Interviewer: A phenylalanine juts from a strand at this site on ureidoglycolate lyase from Rhizobium leguminosarum bv. trifolii, a surface of strands and loops.

The target sequence is: MPEFLDIRPLTSAAFAAFGEVIEADPASMRLINGGTTERFHALAAAEAAGEGARVIINLFRGQPRNFPYDVDMMERHPFGSQSFSPVSGRPFLVVVSEDESGRPGRPQVFLARGDQGVNYRRNVWHHPLMALGEVSDFLVVDRDGAGNNLEEFFFETPYIIKEPAL

The starting minibinder is: SRSRRSARRRRERRENGLQSPLERFLEEKLESVKEKHHKLRKNFSKRKKKGGVSLGDEKRYQKINNKFEKAIAFLYKLLDKLFP

Folding the sequences together gives this model.
């Protein structure tokens, strides 16, 4: 039986088990620079575990995906957080799972607006970047360090995402 | 949704022996392509873990992977259109 995944709007409340939404959240706002700048403070904190590890900044250029799309695997990064902020200003999909005894559970799918980023907390199951419509660039705050920072799990039967309504 | 309902109706026809030969052929093709795609991705992941993957291998894989994604999407859409 095919397992279709529903797409929900990305909100901080719905995403809280997985990480943070990077957006202009009024609750985090502080006026600085003599009142000329709104700072949305501490939306996420980058994590980079291990001796000699450091936080780095990458640009990811993602190819748009083809729908209906099979989600046949999830990945996670045991030693660091990973954030994605859409510098192209286009919406994208965020696919995450809760951990179930060391394996990803049923994926949850969020449609992020082009003015929303995400931070995956350390070791959160996610599907690789899913750009929509066009090639899209993302500012990525990532970990650089020793050790194997990639764990993958392949489902026996894929889940299906239908083309999102934009 | 329409796709979800169409998939359910196709499953019901399959289980009850009511598929036309064309519907059966397309469903079998779709499942065959999906299985090949899954194996490709899984095998490439294993190769990367072993450390023997060049940039050229990555680019070739990306092209092949994209062709699979397009074929699968096409077959899903064709089944939904012809056998709602």
């Amino acid at each position: 039986m095919p397992e279709f995944l529903d797409i929900r709007p990305l909100t901080s409340a719905a995403f809280a088990a997985f990480g943070e939404v990077i957006e202009a959240d009024p609750a985090s706002m502080r006026l600085i620079n003599g009142g000329t700048t709104e700072r949305f403070h501490a939306l996420a904190a980058a994590e980079a575990a291990g001796e000699g590890a450091r936080v780095i900044i990458n640009l990811f250029r993602g190819q748009p995906r083809n729908f209906p799309y099979d989600v046949d695997m999830m990945e996670r990064h045991p030693f660091g957080s990973q954030s994605f902020s859409p510098v192209s200003g286009r919406p994208f999909l965020v696919v995450v799972s809760e951990d179930e005894s060391g394996r990803p559970g049923r994926p949850q799918v969020f449609l992020a607006r082009g003015d929303q980023g995400v931070n995956y907390r350390r070791n959160v199951w996610h599907h690789p970047l899913m750009a929509l419509g066009e090639v899209s660039d993302f500012l990525v705050v990532d970990r650089d360090g020793a050790g194997n920072n990639l764990e993958e799990f392949f489902f026996e039967t894929p889940y299906i995402i239908k083309e999102p309504a934009l | 949704s329409r796709s979800r309902r169409s998939a359910r109706r196709r499953r019901e026809r399959r289980e009850n022996g009511l598929q036309s030969p064309l519907e059966r052929f397309l469903e079998e093709k779709l499942e065959s392509v999906k299985e090949k795609h899954h194996k490709l991705r899984k095998n490439f992941s294993k190769r990367k873990k072993k450390g023997g993957v060049s940039l050229g291998d990555e680019k070739r894989y990306q092209k092949i992977n994209n062709k699979f994604e397009k074929a699968i999407a096409f077959l899903y859409k064709l089944l939904d259109k012809l056998f709602p």

How should we read the candidates?

Designer: All structures and binding effects here are computed, not measured. Each candidate makes replacements in the current lead, the best binder so far, and is compared with it.

Interviewer: What do p.Arg4Glu, p.Ser45Ala and p.Lys77Arg do, in helices 1, 2 and 3 respectively?

Designer: Predicted affinity is higher, making this the current lead. Arg77 hydrogen-bonds to the backbone of target Phe67. Glu4 and Ala45 keep their packing against target Phe4 and Phe154, but give up polar links to target Asp6 and Glu152. No replacement can take the credit alone.

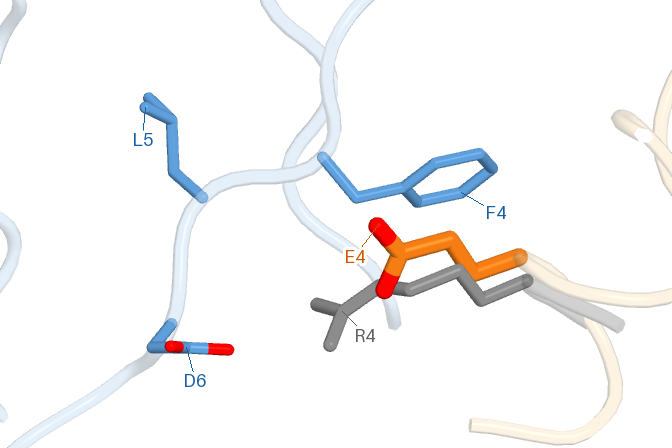
The binder's p.Arg4Glu is shown with the old side chain gray, the new one orange, and target Phe4, Leu5 and Asp6 blue. Throughout, dashed lines are the polar contacts of just the one model drawn; the text goes by what most predictions agree on, which may be fewer bonds.

Interviewer: And p.Arg11Gln, in helix 1?

Designer: It scores slightly above the current lead and is kept. Both side chains rest against target Met1, so the contacts leave the gain unexplained.

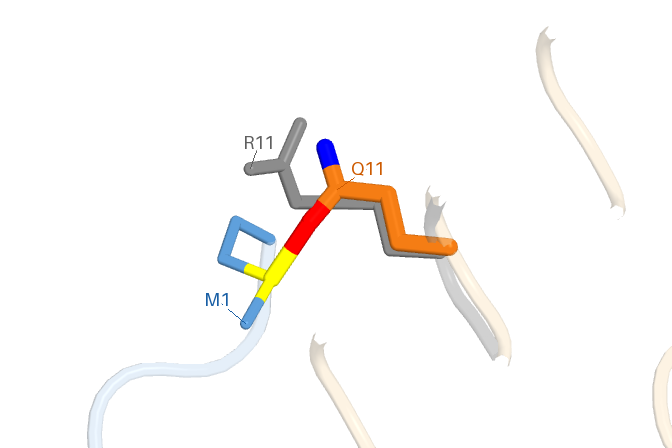
Here p.Arg11Gln appears with target Met1.

Interviewer: What about p.Ser1Glu, p.Lys34Arg, p.Lys42Met and p.Tyr76Ile?

Designer: This is expected to be a weaker binder and is dropped. Tyr76, in helix 3, lies against target Pro68, Asp70 and Ile160 and hydrogen-bonds to that aspartate. Isoleucine, lacking the ring and hydroxyl, reaches only the proline. That loss may outweigh Arg34's new salt bridge to target Asp70.

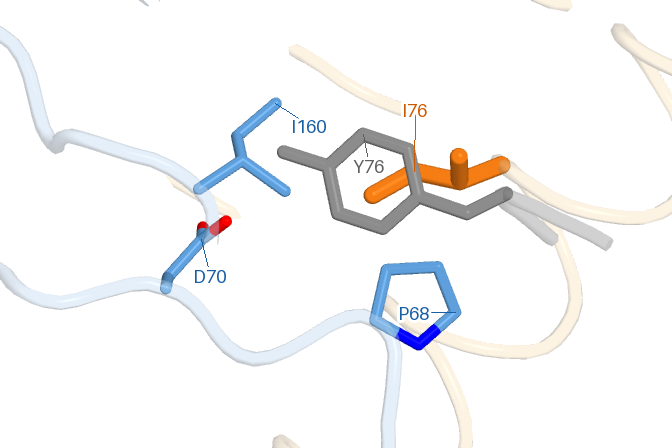
Target Pro68, Asp70 and Ile160 are drawn with p.Tyr76Ile.

Interviewer: How do p.Glu4Val, p.Gln11Ser, p.Lys42Met and p.Arg77Trp fare?

Designer: Predicted affinity is far lower, so the current lead stands. The first three keep their packing partners, but Trp77 has no stable contact, losing arginine's hold on target Phe67 and Pro68. Binder Ala73 also leaves that loop, suggesting that helix 3 sits less well.

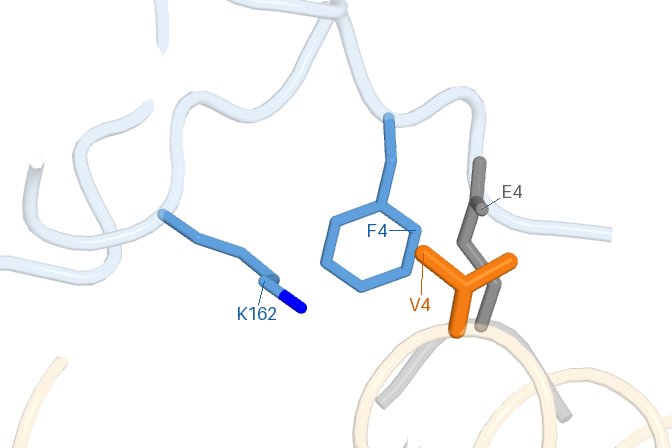
This view shows p.Glu4Val with target Phe4 and Lys162.

Interviewer: And p.Lys34Gln with p.Arg41Lys, both in helix 2?

Designer: The pair scores slightly above the current lead and carries forward. Gln34 hydrogen-bonds to target Asp70, which lysine only grazes. Lys41 preserves the salt bridge to target Asp72, and binder His38 regains a hydrogen bond and packing there. Better polar pairing with these aspartates may be the reason.

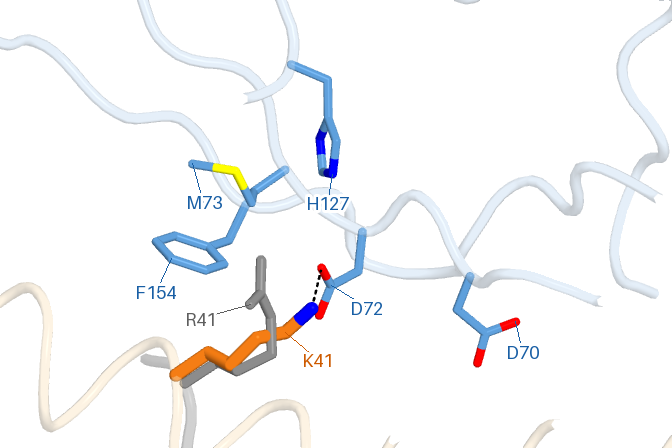
The target residues around p.Arg41Lys include Asp70, Asp72 and Phe154.

Interviewer: What follows from p.Ser1Asp, p.Ser3Gln, p.Asn65Ser and p.Asn66Met?

Designer: The candidate is expected to be a stronger binder and becomes the current lead. At the binder's N-terminus, where the serines make only glancing contact, Asp1 and Gln3 both press against target Lys162, and Asp1 pairs with its positive charge. Binder Ser65 and Met66 hardly engage the target, so the N-terminal pair seems the likelier source.

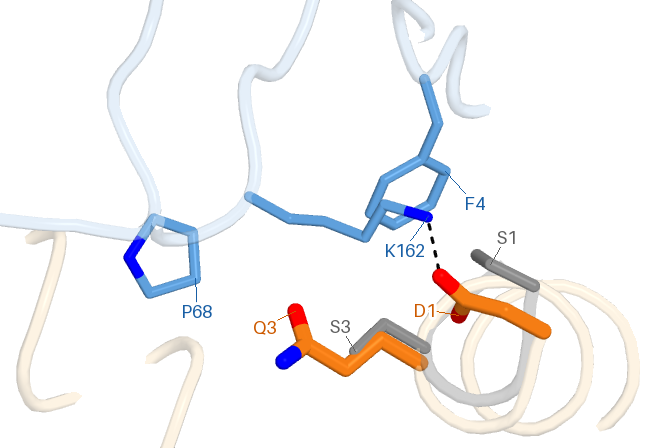
Both p.Ser3Gln and p.Ser1Asp appear with target Phe4, Pro68 and Lys162.

Interviewer: How about p.Glu4Ile, p.Ala45Ile and p.Ala73Phe?

Designer: They score far below the current lead and are discarded. All three retain their packing, and Ile45 adds target Glu152. However, binder Glu69 loses a hydrogen bond to target Asn66, and binder Lys70 loses contact with it. A bulky Phe73 may crowd that loop, though it is not tested alone.

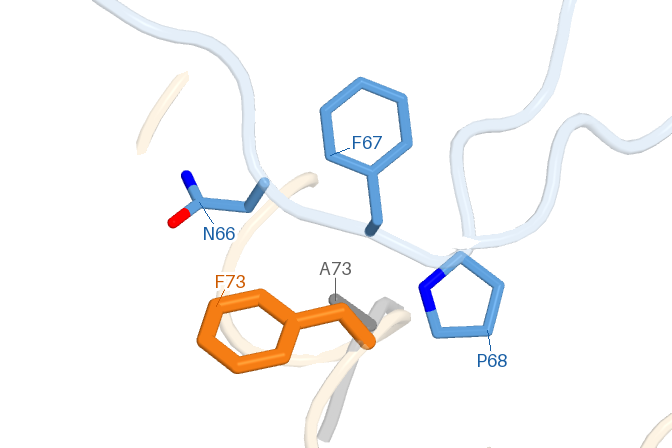
Target Asn66, Phe67 and Pro68 accompany p.Ala73Phe.

Interviewer: And p.Ala73Asp with p.Tyr76Ala?

Designer: Predicted affinity is far lower, and neither is kept. No reliable bound arrangement emerges, so the new contacts are unknown. Plausible causes are a charge where alanine fits against target Asn66 and Phe67, and the removal of tyrosine's broad contact surface.

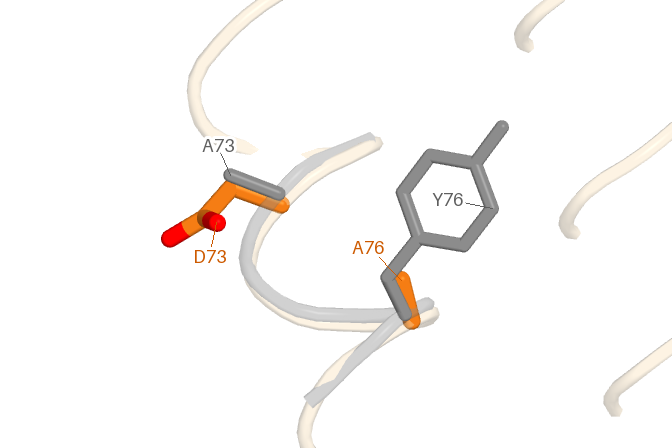
The old binder is laid onto the new pose for p.Tyr76Ala and p.Ala73Asp, with no target residue close enough to draw.

Interviewer: What happens with p.Glu4Arg, p.Lys49Gln and p.Ala73Ser?

Designer: Predicted affinity is about unchanged, and the current lead stays. Ser73 keeps alanine's packing and hydrogen-bonds to the backbone of target Asn66 and Pro68, suggesting that a small polar residue fits. Arg4 recovers its salt bridge to target Asp6 but approaches the like charge of target Lys162. Gln49 only skims the surface.

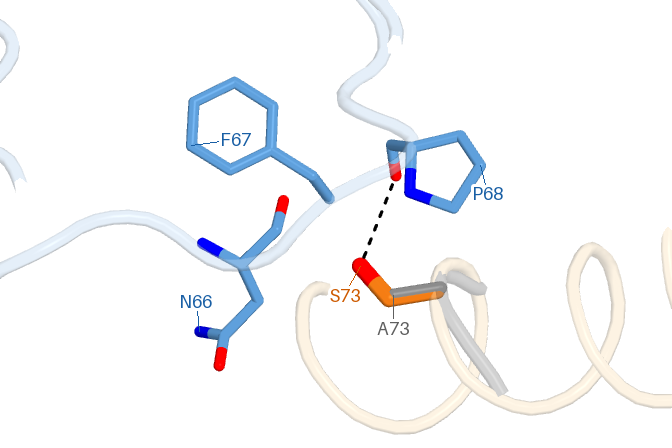
Here p.Ala73Ser is drawn with target Asn66, Phe67 and Pro68.

Interviewer: And p.Gln11Arg, p.Lys41Arg, p.Ile72Thr and p.Arg77Lys?

Designer: This scores slightly below the current lead and is set aside. Arg11, Arg41 and Lys77 add packing with target Pro2, Phe154 and Pro68 respectively, while position 72 still just brushes target Asp70. The contacts do not explain the dip.

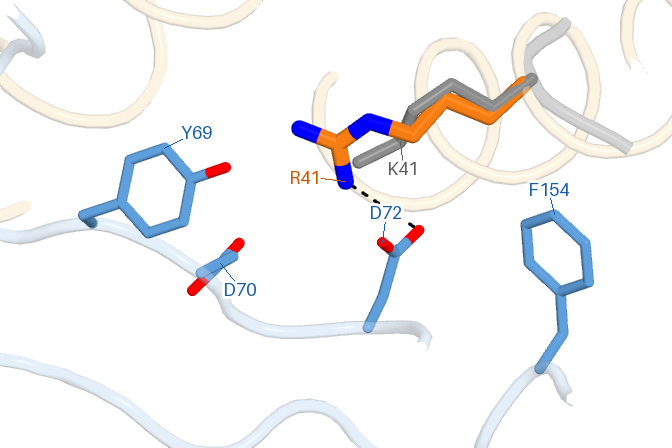
Target Tyr69, Asp70, Asp72 and Phe154 are shown with p.Lys41Arg.

Interviewer: What does p.His38Phe do in helix 2?

Designer: It scores about level and is not adopted. Phenylalanine keeps the packing against target Asp72 and Phe154 without histidine's hydrogen bond to the aspartate, so that bond appears dispensable.

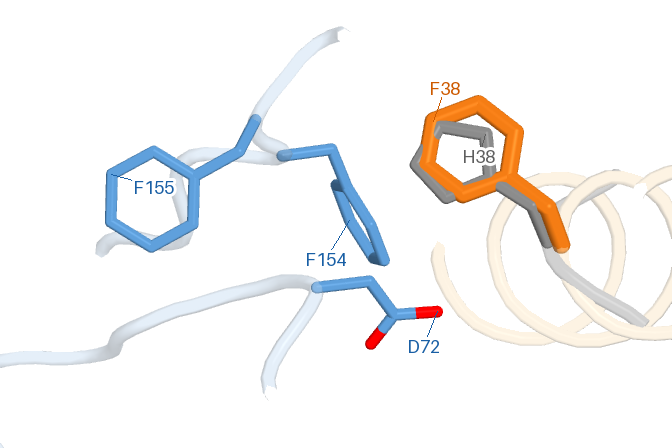
This close-up shows p.His38Phe with target Asp72, Phe154 and Phe155.

Interviewer: And p.Ala7Arg with p.His38Arg?

Designer: A weaker binder is expected, so both are dropped. Arg38 leaves target Asp72 and Phe154 for the target's Phe155 backbone and a salt bridge with its Glu156. Binder Ala45 also loses target Phe154. Reduced packing around that ring may be the cost, though Arg7, which adds target Met1 to its contacts, could contribute.

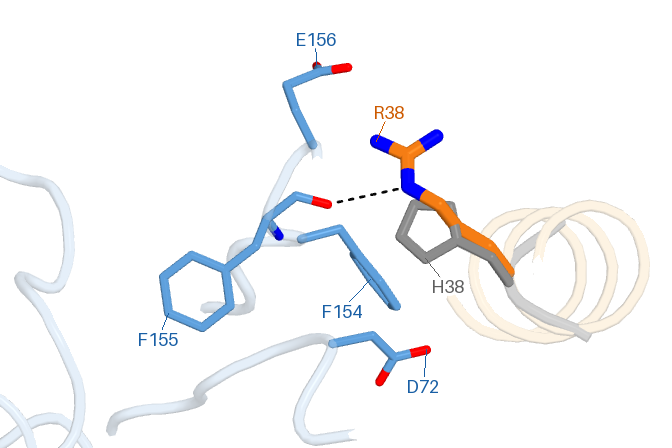
Around p.His38Arg are target Asp72, Phe154, Phe155 and Glu156.

Interviewer: What of p.Gln11Glu, p.Glu28Asp, p.Gln34Arg and p.Lys48Arg?

Designer: Predicted affinity is lower, and the current lead remains. Arg34 trades glutamine's hydrogen bond for a salt bridge to target Asp70, while binder Tyr76 loses packing there, perhaps through competition for space. Binder Gln3 and Lys70 lose contacts too. The other replaced positions change little at the interface.

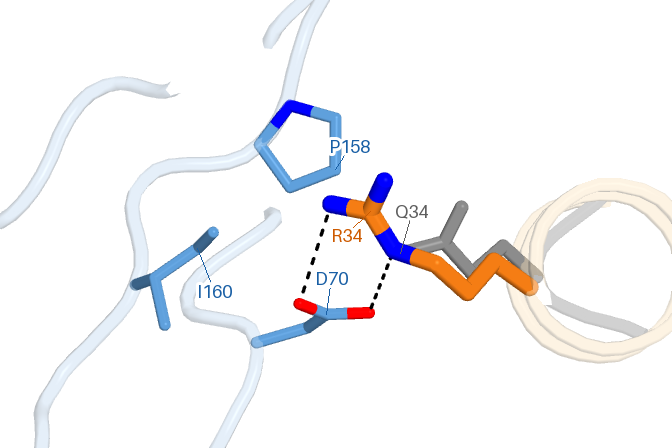
Here p.Gln34Arg appears with target Asp70, Pro158 and Ile160.

Interviewer: How do p.Arg9His, p.Lys50Glu and p.Ile64Lys compare?

Designer: They roughly tie with the current lead and are not kept. None of these positions holds a lasting target contact before or after, which probably explains the tolerance.

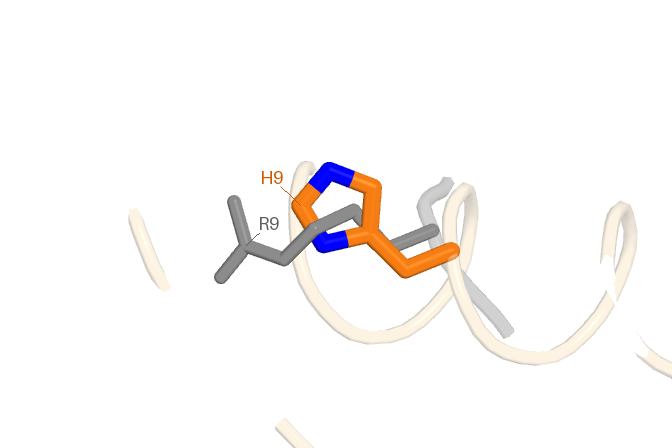
No target residue is near enough to draw beside p.Arg9His.

Interviewer: And p.Gln3Phe, p.His38Leu and p.Ala45Tyr?

Designer: Predicted affinity is much the same, so the current lead holds. Leu38 preserves the packing against target Asp72 and Phe154. Phe3 extends to target Phe4 and Pro68, and Tyr45 to target Met73, Leu150 and Glu152. The larger rings apparently fit, but bring no net gain in this combination.

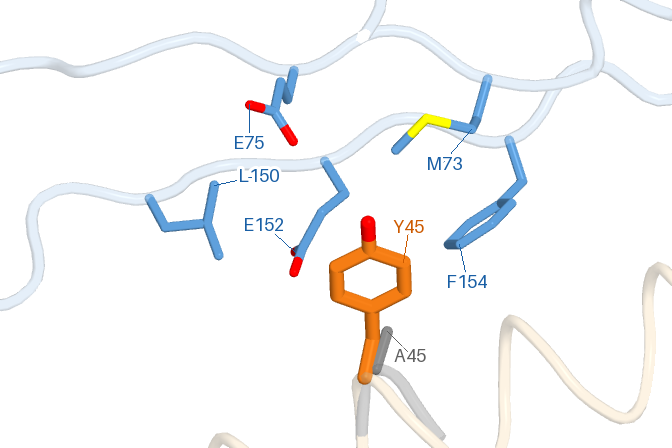
Target Met73, Glu75, Leu150, Glu152 and Phe154 are drawn with p.Ala45Tyr.

Interviewer: Which design is best overall?

Designer: The one completed by p.Ser1Asp, p.Ser3Gln, p.Asn65Ser and p.Asn66Met, which also carries Glu4, Gln11, Gln34, Lys41, Ala45 and Arg77. Its predicted affinity is far higher than the starting design's, and its interface is modelled with confidence.

Its sequence is: DRQERSARRRQERRENGLQSPLERFLEEKLESVQEKHHKLKKNFAKRKKKGGVSLGDEKRYQKISMKFEKAIAFLYRLLDKLFP

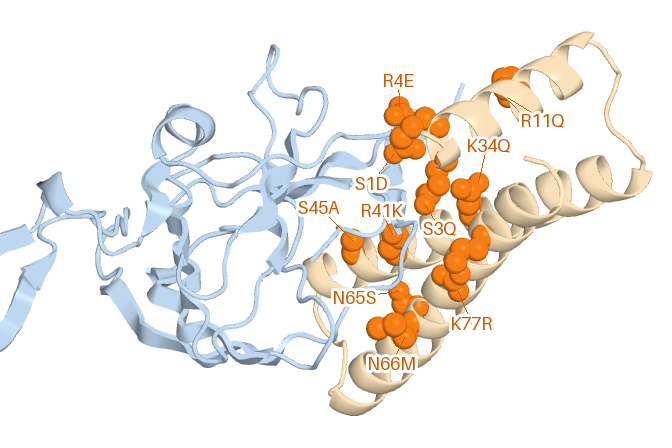
The final complex shows the target in pale blue and the binder in pale orange, with side chains that differ from the start as orange spheres.

Interviewer: So what does this target want from a binder?

Designer: Most replacements come in groups, so individual preferences are tentative. On helix 3, the predictions favor a small residue at 73, tyrosine at 76, and arginine or lysine at 77 to bond with the target's Phe67 backbone. Binder Glu69, never varied, pairs with target Arg65 and Asn66.

On helix 2, they favor glutamine at 34 for target Asp70, a positive charge at 41 for target Asp72, and packing around target Phe154 from Lys42, Ala45 and histidine, phenylalanine or leucine at 38. At the N-terminus, they favor Asp1 and Gln3 against target Lys162, with a slight preference for Gln11 against target Met1.

They argue against bulk or charge at binder position 73, shrinking Tyr76, tryptophan at 77, and arginine at 34 or 38. Valine or isoleucine at 4 and methionine at 42 also appear only in candidates predicted to be weaker. Overall, the predictions favor preserving the fit against target Asn66 to Asp72 and Phe154 over simply adding contacts.